Tyr73 is the most distinctive residue of this site: a broad aromatic ring at the end of a target helix, within reach of five different binder side chains. The target is an MPN domain-containing protein from Paenibacillus, and the sequence shown may be one domain of it. All structures and all effects on binding described here were computed, never measured.

Target sequence: MNRLQIRIHRQAWSEMLGHCLEAMPREACGLLFGYLSAAGIPVALNYVPIANAAANPLHSFELHPQELVRALYAAGGKHELIGIVHSHPRSAPYPSDRDLATLWHTTPSHWIVSLRDPSLPAVKAFAFRKRQQEHSSLEAISYDIIME

The helix that ends near Tyr73 supplies most of the site. Pro65, Gln66, Leu68, Val69, Arg70 and Leu72 all lie along it, and Leu81, Leu103, His105 and Thr106 extend the surface. It is mostly greasy, with one positive charge at Arg70.

The binder is a small helical protein of 71 residues, and its starting form was the first reference.

Starting binder: DEEIREKLRELIKEFVKHLKDDLKGKTNDEIVEMFLLYIQYAMGYSPDEVEEFKKYLDDDEIELMRELLNR

In the starting model, helix 1 of the binder placed Leu19 against Gln66 and Val69, while Asp22 paired with Arg70 and hydrogen-bonded to Gln66. Helix 2 supplied most of the rest. Glu30, Glu33, Met34 and Leu37 met Tyr73, as did Lys26 from the loop before them. Tyr38 covered Val69, Tyr41 reached Leu68, Leu72, Leu81 and Thr106, and Ala42 sat on Pro65.

### Variant 1: Leu19→Met/Met43→Lys

Incorporating Leu19→Met/Met43→Lys was predicted to boost affinity, so this variant became the new reference. Residue 19 lies on helix 1 of the binder, and methionine kept the same two target neighbors that leucine had, Gln66 and Val69. Residue 43, near the end of helix 2, had no steady target contact before or after. The contacts therefore do not explain the gain. Methionine is a flexible, greasy side chain that suits this surface, but the two changes came together and neither can be given the credit.

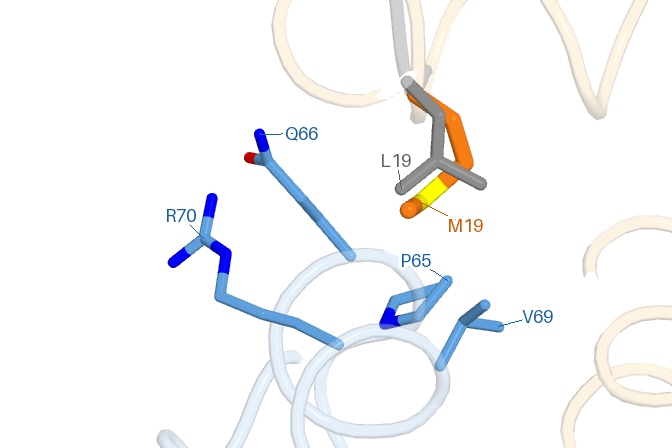
Close-up of Leu19→Met, with the old side chain in gray, the new one in orange and target residues Pro65, Gln66, Val69 and Arg70 in blue. These views use one predicted model apiece and draw its polar contacts as dashes; some don't hold up in repeat predictions, and the text doesn't count them.

### Variant 2: Val32→Ala

Val32→Ala was predicted to have almost no effect on binding, and the reference stayed as it was. Residue 32 is on helix 2 of the binder, but it had no steady contact with the target either as valine or as alanine. Trimming a side chain that the target does not meet would be expected to matter little at the interface, and the prediction agreed.

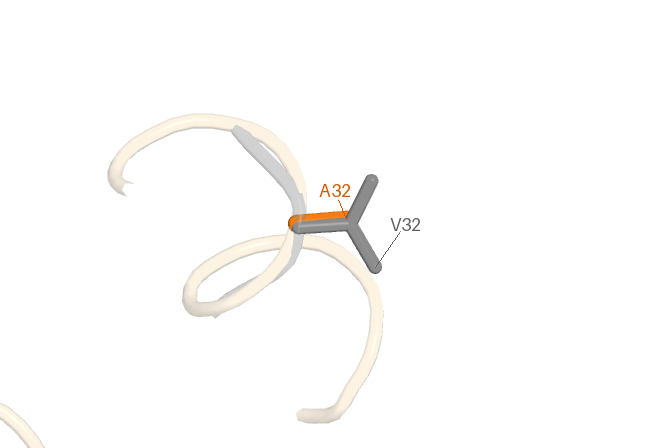
Close-up of Val32→Ala on binder helix 2, where no target residue is near enough to be drawn.

### Variant 3: Glu33→Asp/Gly44→Ala

According to the prediction, Glu33→Asp/Gly44→Ala made the binder about as good at holding the target as before, and the reference was kept. Glu33, on helix 2 of the binder, had rested against the target's Tyr73. Aspartate has the same charge on a shorter side chain, and it only grazed that ring. Residue 44, in the loop after helix 2, made a slight contact with the target's His105 both as glycine and as alanine. The weakened touch on Tyr73 apparently cost little, at least in this pairing.

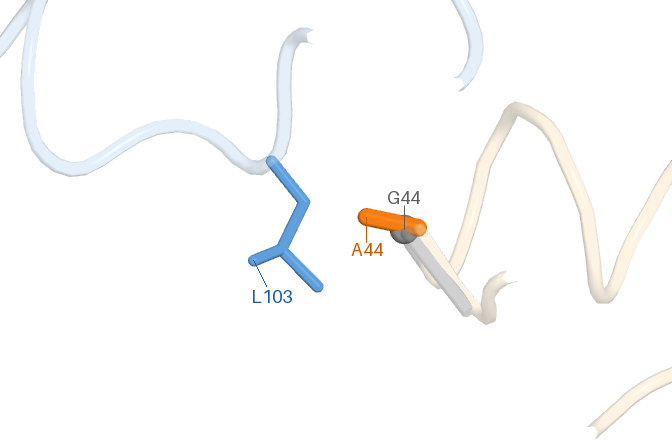
Close-up of Gly44→Ala in the binder loop, with target residue Leu103 drawn.

### Variant 4: Asp22→Asn

An annotation for Asp22→Asn would read: probably a much worse binder. The reference did not change. Asp22, on helix 1 of the binder, had formed a salt bridge with the target's Arg70 and a hydrogen bond to its Gln66. Asparagine is almost the same size but carries no charge. In the model it still lay against Gln66, but the hydrogen bond and the salt bridge were both gone. The likely reason for the large predicted loss is that Arg70 was left without its negative partner.

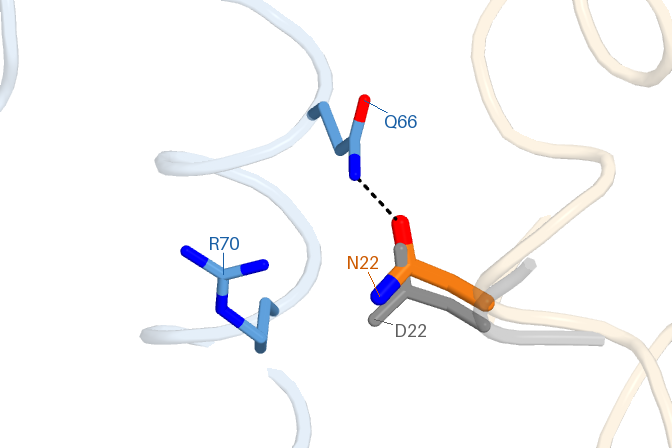
Close-up of Asp22→Asn, with target residues Gln66 and Arg70 drawn.

### Variant 5: Lys26→Met/Glu30→Lys

The Lys26→Met/Glu30→Lys variant, modelled in complex with the target, was seemingly a weaker binder, and it was set aside. Both residues are near the target's Tyr73, one in the loop before helix 2 and the other on the helix itself. In the reference model each made only a light contact with that ring. Methionine at 26 lost its contact, while lysine at 30 kept a light one. These small shifts do not fully account for the result. The swap of a negative for a positive charge at 30 may have contributed, but the pair cannot be separated.

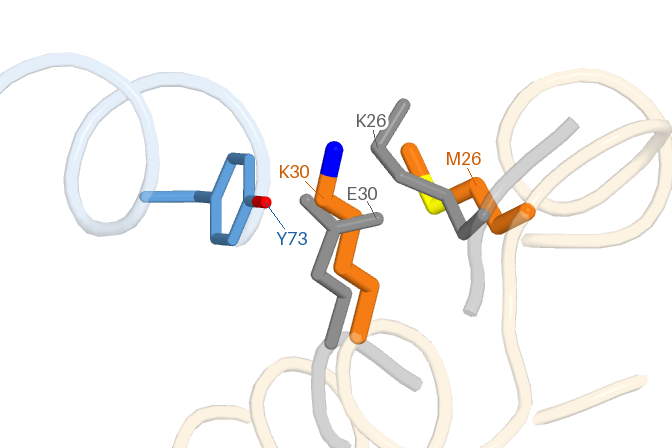
Close-up of Lys26→Met and Glu30→Lys, with target residue Tyr73 drawn.

### Variant 6: Leu37→Gln/Tyr45→His

Incorporating Leu37→Gln/Tyr45→His was predicted to reduce affinity by a large margin, and the reference remained in place. Leu37, on helix 2 of the binder, had packed against both Leu72 and Tyr73 of the target. Glutamine kept Leu72 but lost Tyr73. In the following loop, residue 45 went from no steady contact as tyrosine to a faint one with the target's His105 as histidine. A polar side chain in a greasy spot is a plausible cause, though the change at 45 was made at the same time.

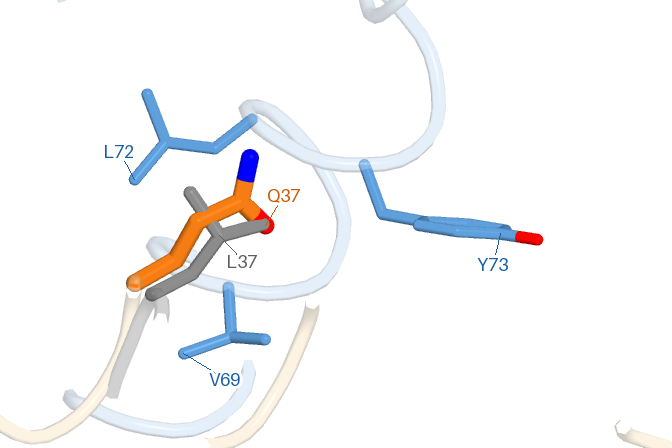
Close-up of Leu37→Gln, with target residues Val69, Leu72 and Tyr73 drawn.

### Variant 7: Glu33→Asp

Glu33→Asp was predicted to have little or no effect on binding, so the reference was unchanged. This was the earlier aspartate change on helix 2, now without the change at 44. Again the contact with the target's Tyr73 faded from firm to faint. Keeping the negative charge while shortening the side chain seems to be tolerated here. Since the pair also came out level, Gly44→Ala probably added little of its own.

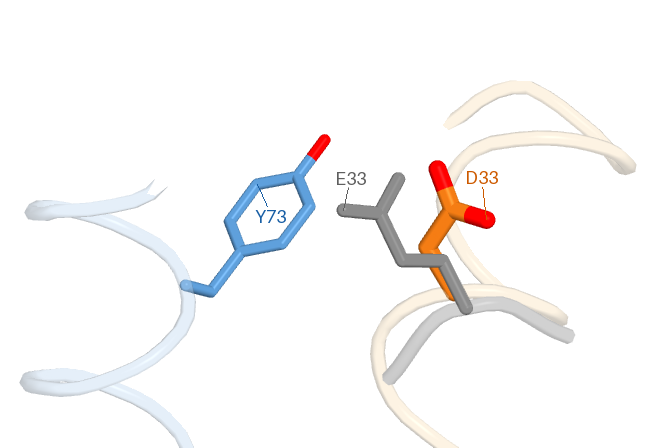
Close-up of Glu33→Asp on binder helix 2, with target residue Tyr73 drawn.

### Variant 8: His18→Tyr/Leu37→Val

According to the prediction, His18→Tyr/Leu37→Val made the binder much worse at holding the target, and the reference was retained. Residue 18, on helix 1 of the binder, sat against the target's Pro65 both as histidine and as tyrosine. At 37, valine met Val69 and Leu72 but no longer reached Tyr73. Valine is greasy like leucine but smaller, so the lost contact with the ring may be part of the reason. The two changes were not tested apart here, and the blame cannot be divided.

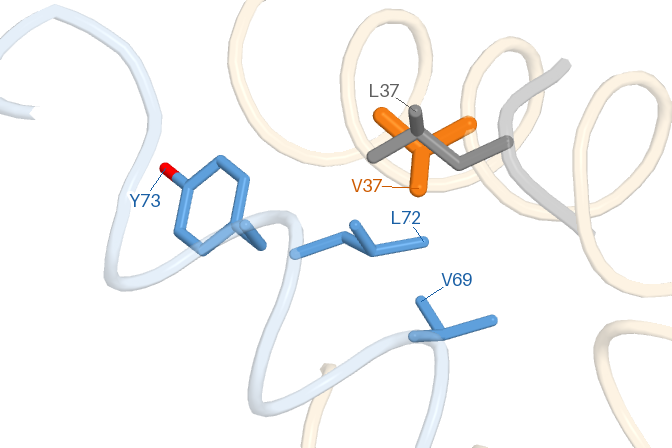
Close-up of Leu37→Val, with target residues Val69, Leu72 and Tyr73 drawn.

### Variant 9: Tyr41→Glu

An annotation for Tyr41→Glu would read: probably a far worse binder. The reference stood. Tyr41, on helix 2, had lain across Leu68, Leu72 and Leu81 of the target. Glutamate kept only the contact with Leu72. The new side chain is smaller, not aromatic and negatively charged, which makes it a poor match for a cluster of leucines, and that probably underlies the large predicted loss.

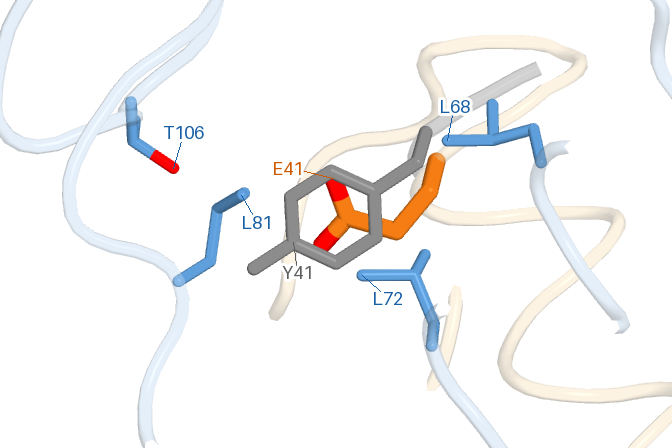
Close-up of Tyr41→Glu, with target residues Leu68, Leu72, Leu81 and Thr106 drawn.

### Variant 10: Pro47→Phe

The Pro47→Phe variant, modelled in complex with the target, was seemingly a weaker binder, and the reference was kept. Residue 47 is on helix 3 of the binder, at the margin of the interface. Proline had only a slight contact with the target's Thr106, and phenylalanine had no steady contact at all. The larger aromatic ring therefore gained nothing from the target, but losing so faint a touch hardly explains the drop.

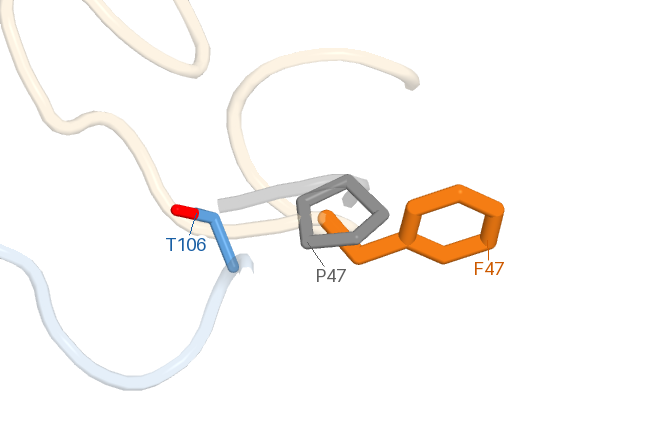
Close-up of Pro47→Phe on binder helix 3, with target residue Thr106 drawn.

### Variant 11: His18→Val

Incorporating His18→Val was predicted to boost affinity, and this variant became the new reference, carrying Met19 and Lys43 along with it. Histidine at 18, on helix 1 of the binder, had packed against the target's Pro65. Valine kept that contact and added one with Gln66. A compact, greasy side chain probably suits the surface of Pro65 better than a polar ring does. This change was made alone, so the predicted gain belongs to it.

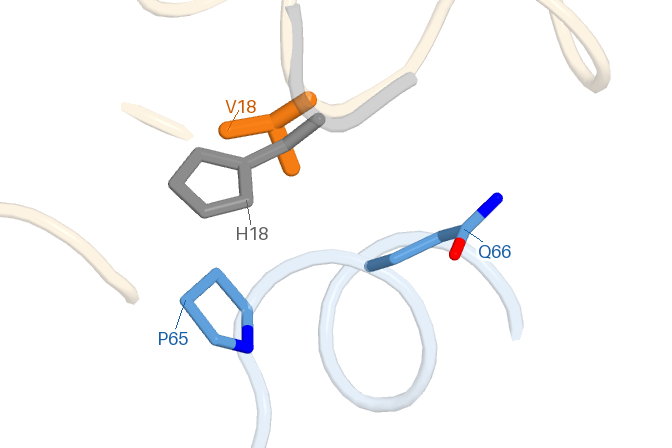
Close-up of His18→Val on binder helix 1, with target residues Pro65 and Gln66 drawn.

### Variant 12: Ala42→Ile

Ala42→Ile was predicted to weaken binding severely, and the reference was not replaced. Ala42, near the end of helix 2, had packed against the target's Pro65. Isoleucine kept that contact and gained Leu68. Elsewhere, however, Val18 of the binder lost Pro65 and Tyr41 lost Leu68. The extra bulk probably displaced its neighbors, taking over contacts they had already been making.

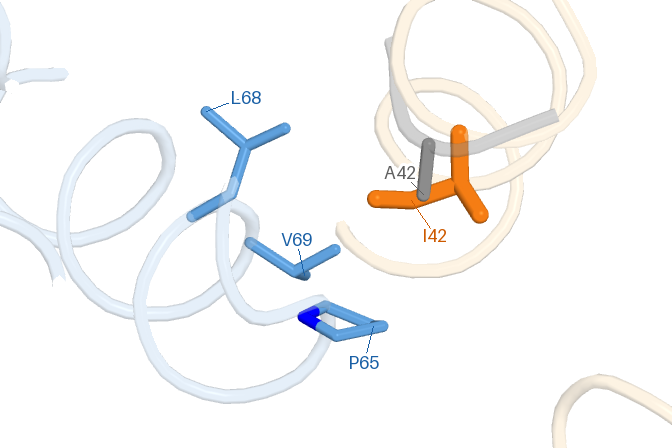
Close-up of Ala42→Ile, with target residues Pro65, Leu68 and Val69 drawn.

### Variant 13: Tyr41→Leu

According to the prediction, Tyr41→Leu made the binder far worse at holding the target, and the reference was unchanged. In the current reference, Tyr41 touched Leu68, Leu72, Leu81 and Thr106 of the target. Leucine kept Leu72 and picked up Trp104, but lost the other three. Leucine is greasy and uncharged, so charge alone cannot be why replacements suffered at this position. The smaller side chains probably could not cover what the tyrosine ring had covered.

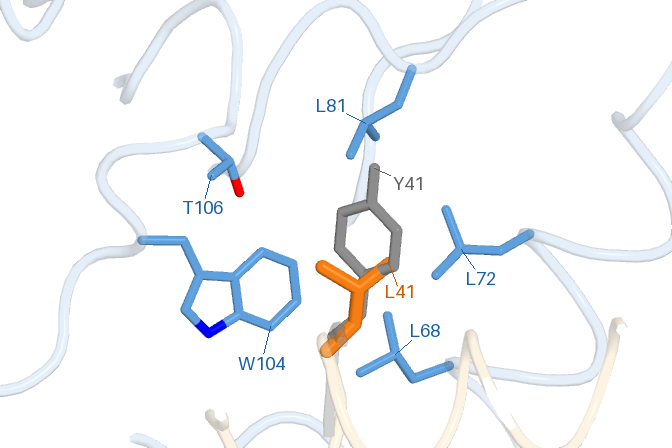
Close-up of Tyr41→Leu, with target residues Leu68, Leu72, Leu81, Trp104 and Thr106 drawn.

### Variant 14: Leu37→Glu

An annotation for Leu37→Glu would read: probably a worse binder. The reference stayed in place. As with glutamine at this position, glutamate kept the target's Leu72 and lost Tyr73. Here the change stood alone, which supports the view that position 37 itself matters. A charged side chain is a poor replacement for a greasy one between Leu72 and Tyr73.

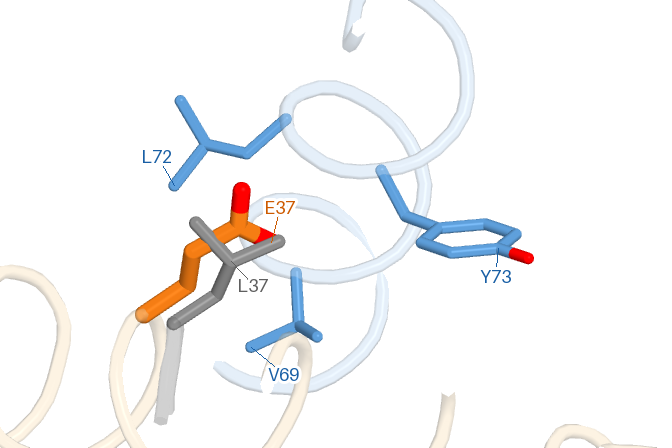
Close-up of Leu37→Glu, with target residues Val69, Leu72 and Tyr73 drawn.

### Variant 15: Tyr38→Trp

The Tyr38→Trp variant, modelled in complex with the target, was seemingly a much weaker binder, and it was not carried forward. Residue 38, on helix 2, packed against the target's Val69 both as tyrosine and as tryptophan. The difference appeared at Val18 of the binder, which lost its packing on Pro65 and Gln66, although its backbone gained a hydrogen bond to Gln66. The larger ring probably disturbed the fit of helix 1 next to it.

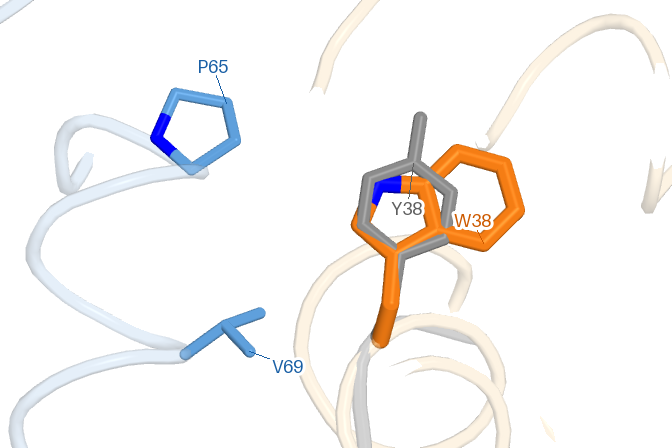
Close-up of Tyr38→Trp, with target residues Pro65 and Val69 drawn.

### Variant 16: Ser46→Thr/Lys54→Arg

Incorporating Ser46→Thr/Lys54→Arg was predicted to leave affinity about the same, so the reference held. Residue 46, in the loop before helix 3, packed against the target's His105 as serine and as threonine alike. Residue 54, on helix 3, had no steady target contact in either form. Both changes were conservative, swapping one small hydroxyl side chain for another and one positive charge for another, which fits the level result.

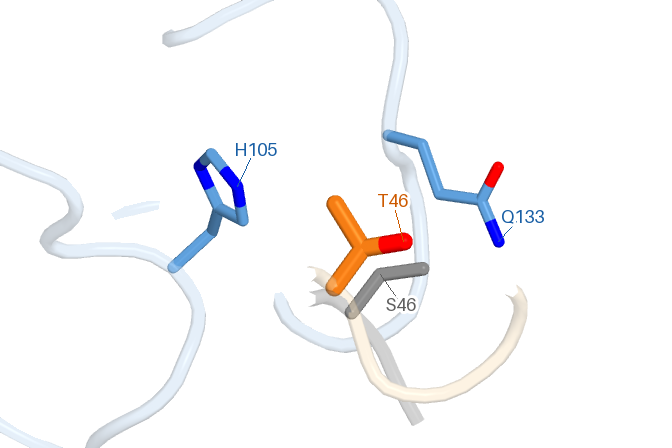
Close-up of Ser46→Thr in the binder loop, with target residues His105 and Gln133 drawn.

### The final design

The best design overall was the reference set by His18→Val, which also carried Leu19→Met and Met43→Lys. It was predicted to bind better than the starting binder, and its interface was modelled with confidence.

Final binder: DEEIREKLRELIKEFVKVMKDDLKGKTNDEIVEMFLLYIQYAKGYSPDEVEEFKKYLDDDEIELMRELLNR

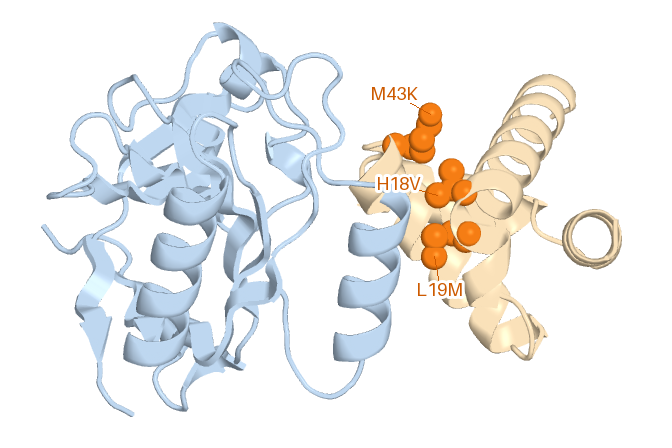
The whole final complex, with the target in pale blue, the binder in pale orange and the side chains that differ from the start as orange spheres.

### What this target wants from a binder

The predictions favor a negative charge at binder position 22, facing Arg70 and Gln66 of the target. Removing only that charge was costly, so aspartate is worth keeping.

They also favor a tyrosine at 41, broad enough to span Leu68, Leu72, Leu81 and Thr106. Neither a charged nor a greasy replacement made up for it. At 37, leucine is preferred for reaching both Leu72 and Tyr73. Glutamate alone did worse there, and glutamine and valine did worse in pairs that leave some doubt.

On helix 1, a small greasy side chain at 18 suits Pro65 and Gln66. Methionine at 19 is compatible with Gln66 and Val69, but its own share of the gain is unknown because lysine at 43 arrived with it.

Where the helices already fit closely, extra bulk is best avoided. Alanine at 42 and tyrosine at 38 both did better than larger side chains, which came with lost contacts at neighboring residues. Phenylalanine at 47 is also disfavored, for reasons the contacts leave unclear.

There is more freedom at 33, where aspartate served about as well as glutamate, and at 32, which does not meet the target. The paired change at 46 and 54 was tolerated too. Near Tyr73, changing 26 and 30 together is best avoided, though which of the two did the harm is unresolved.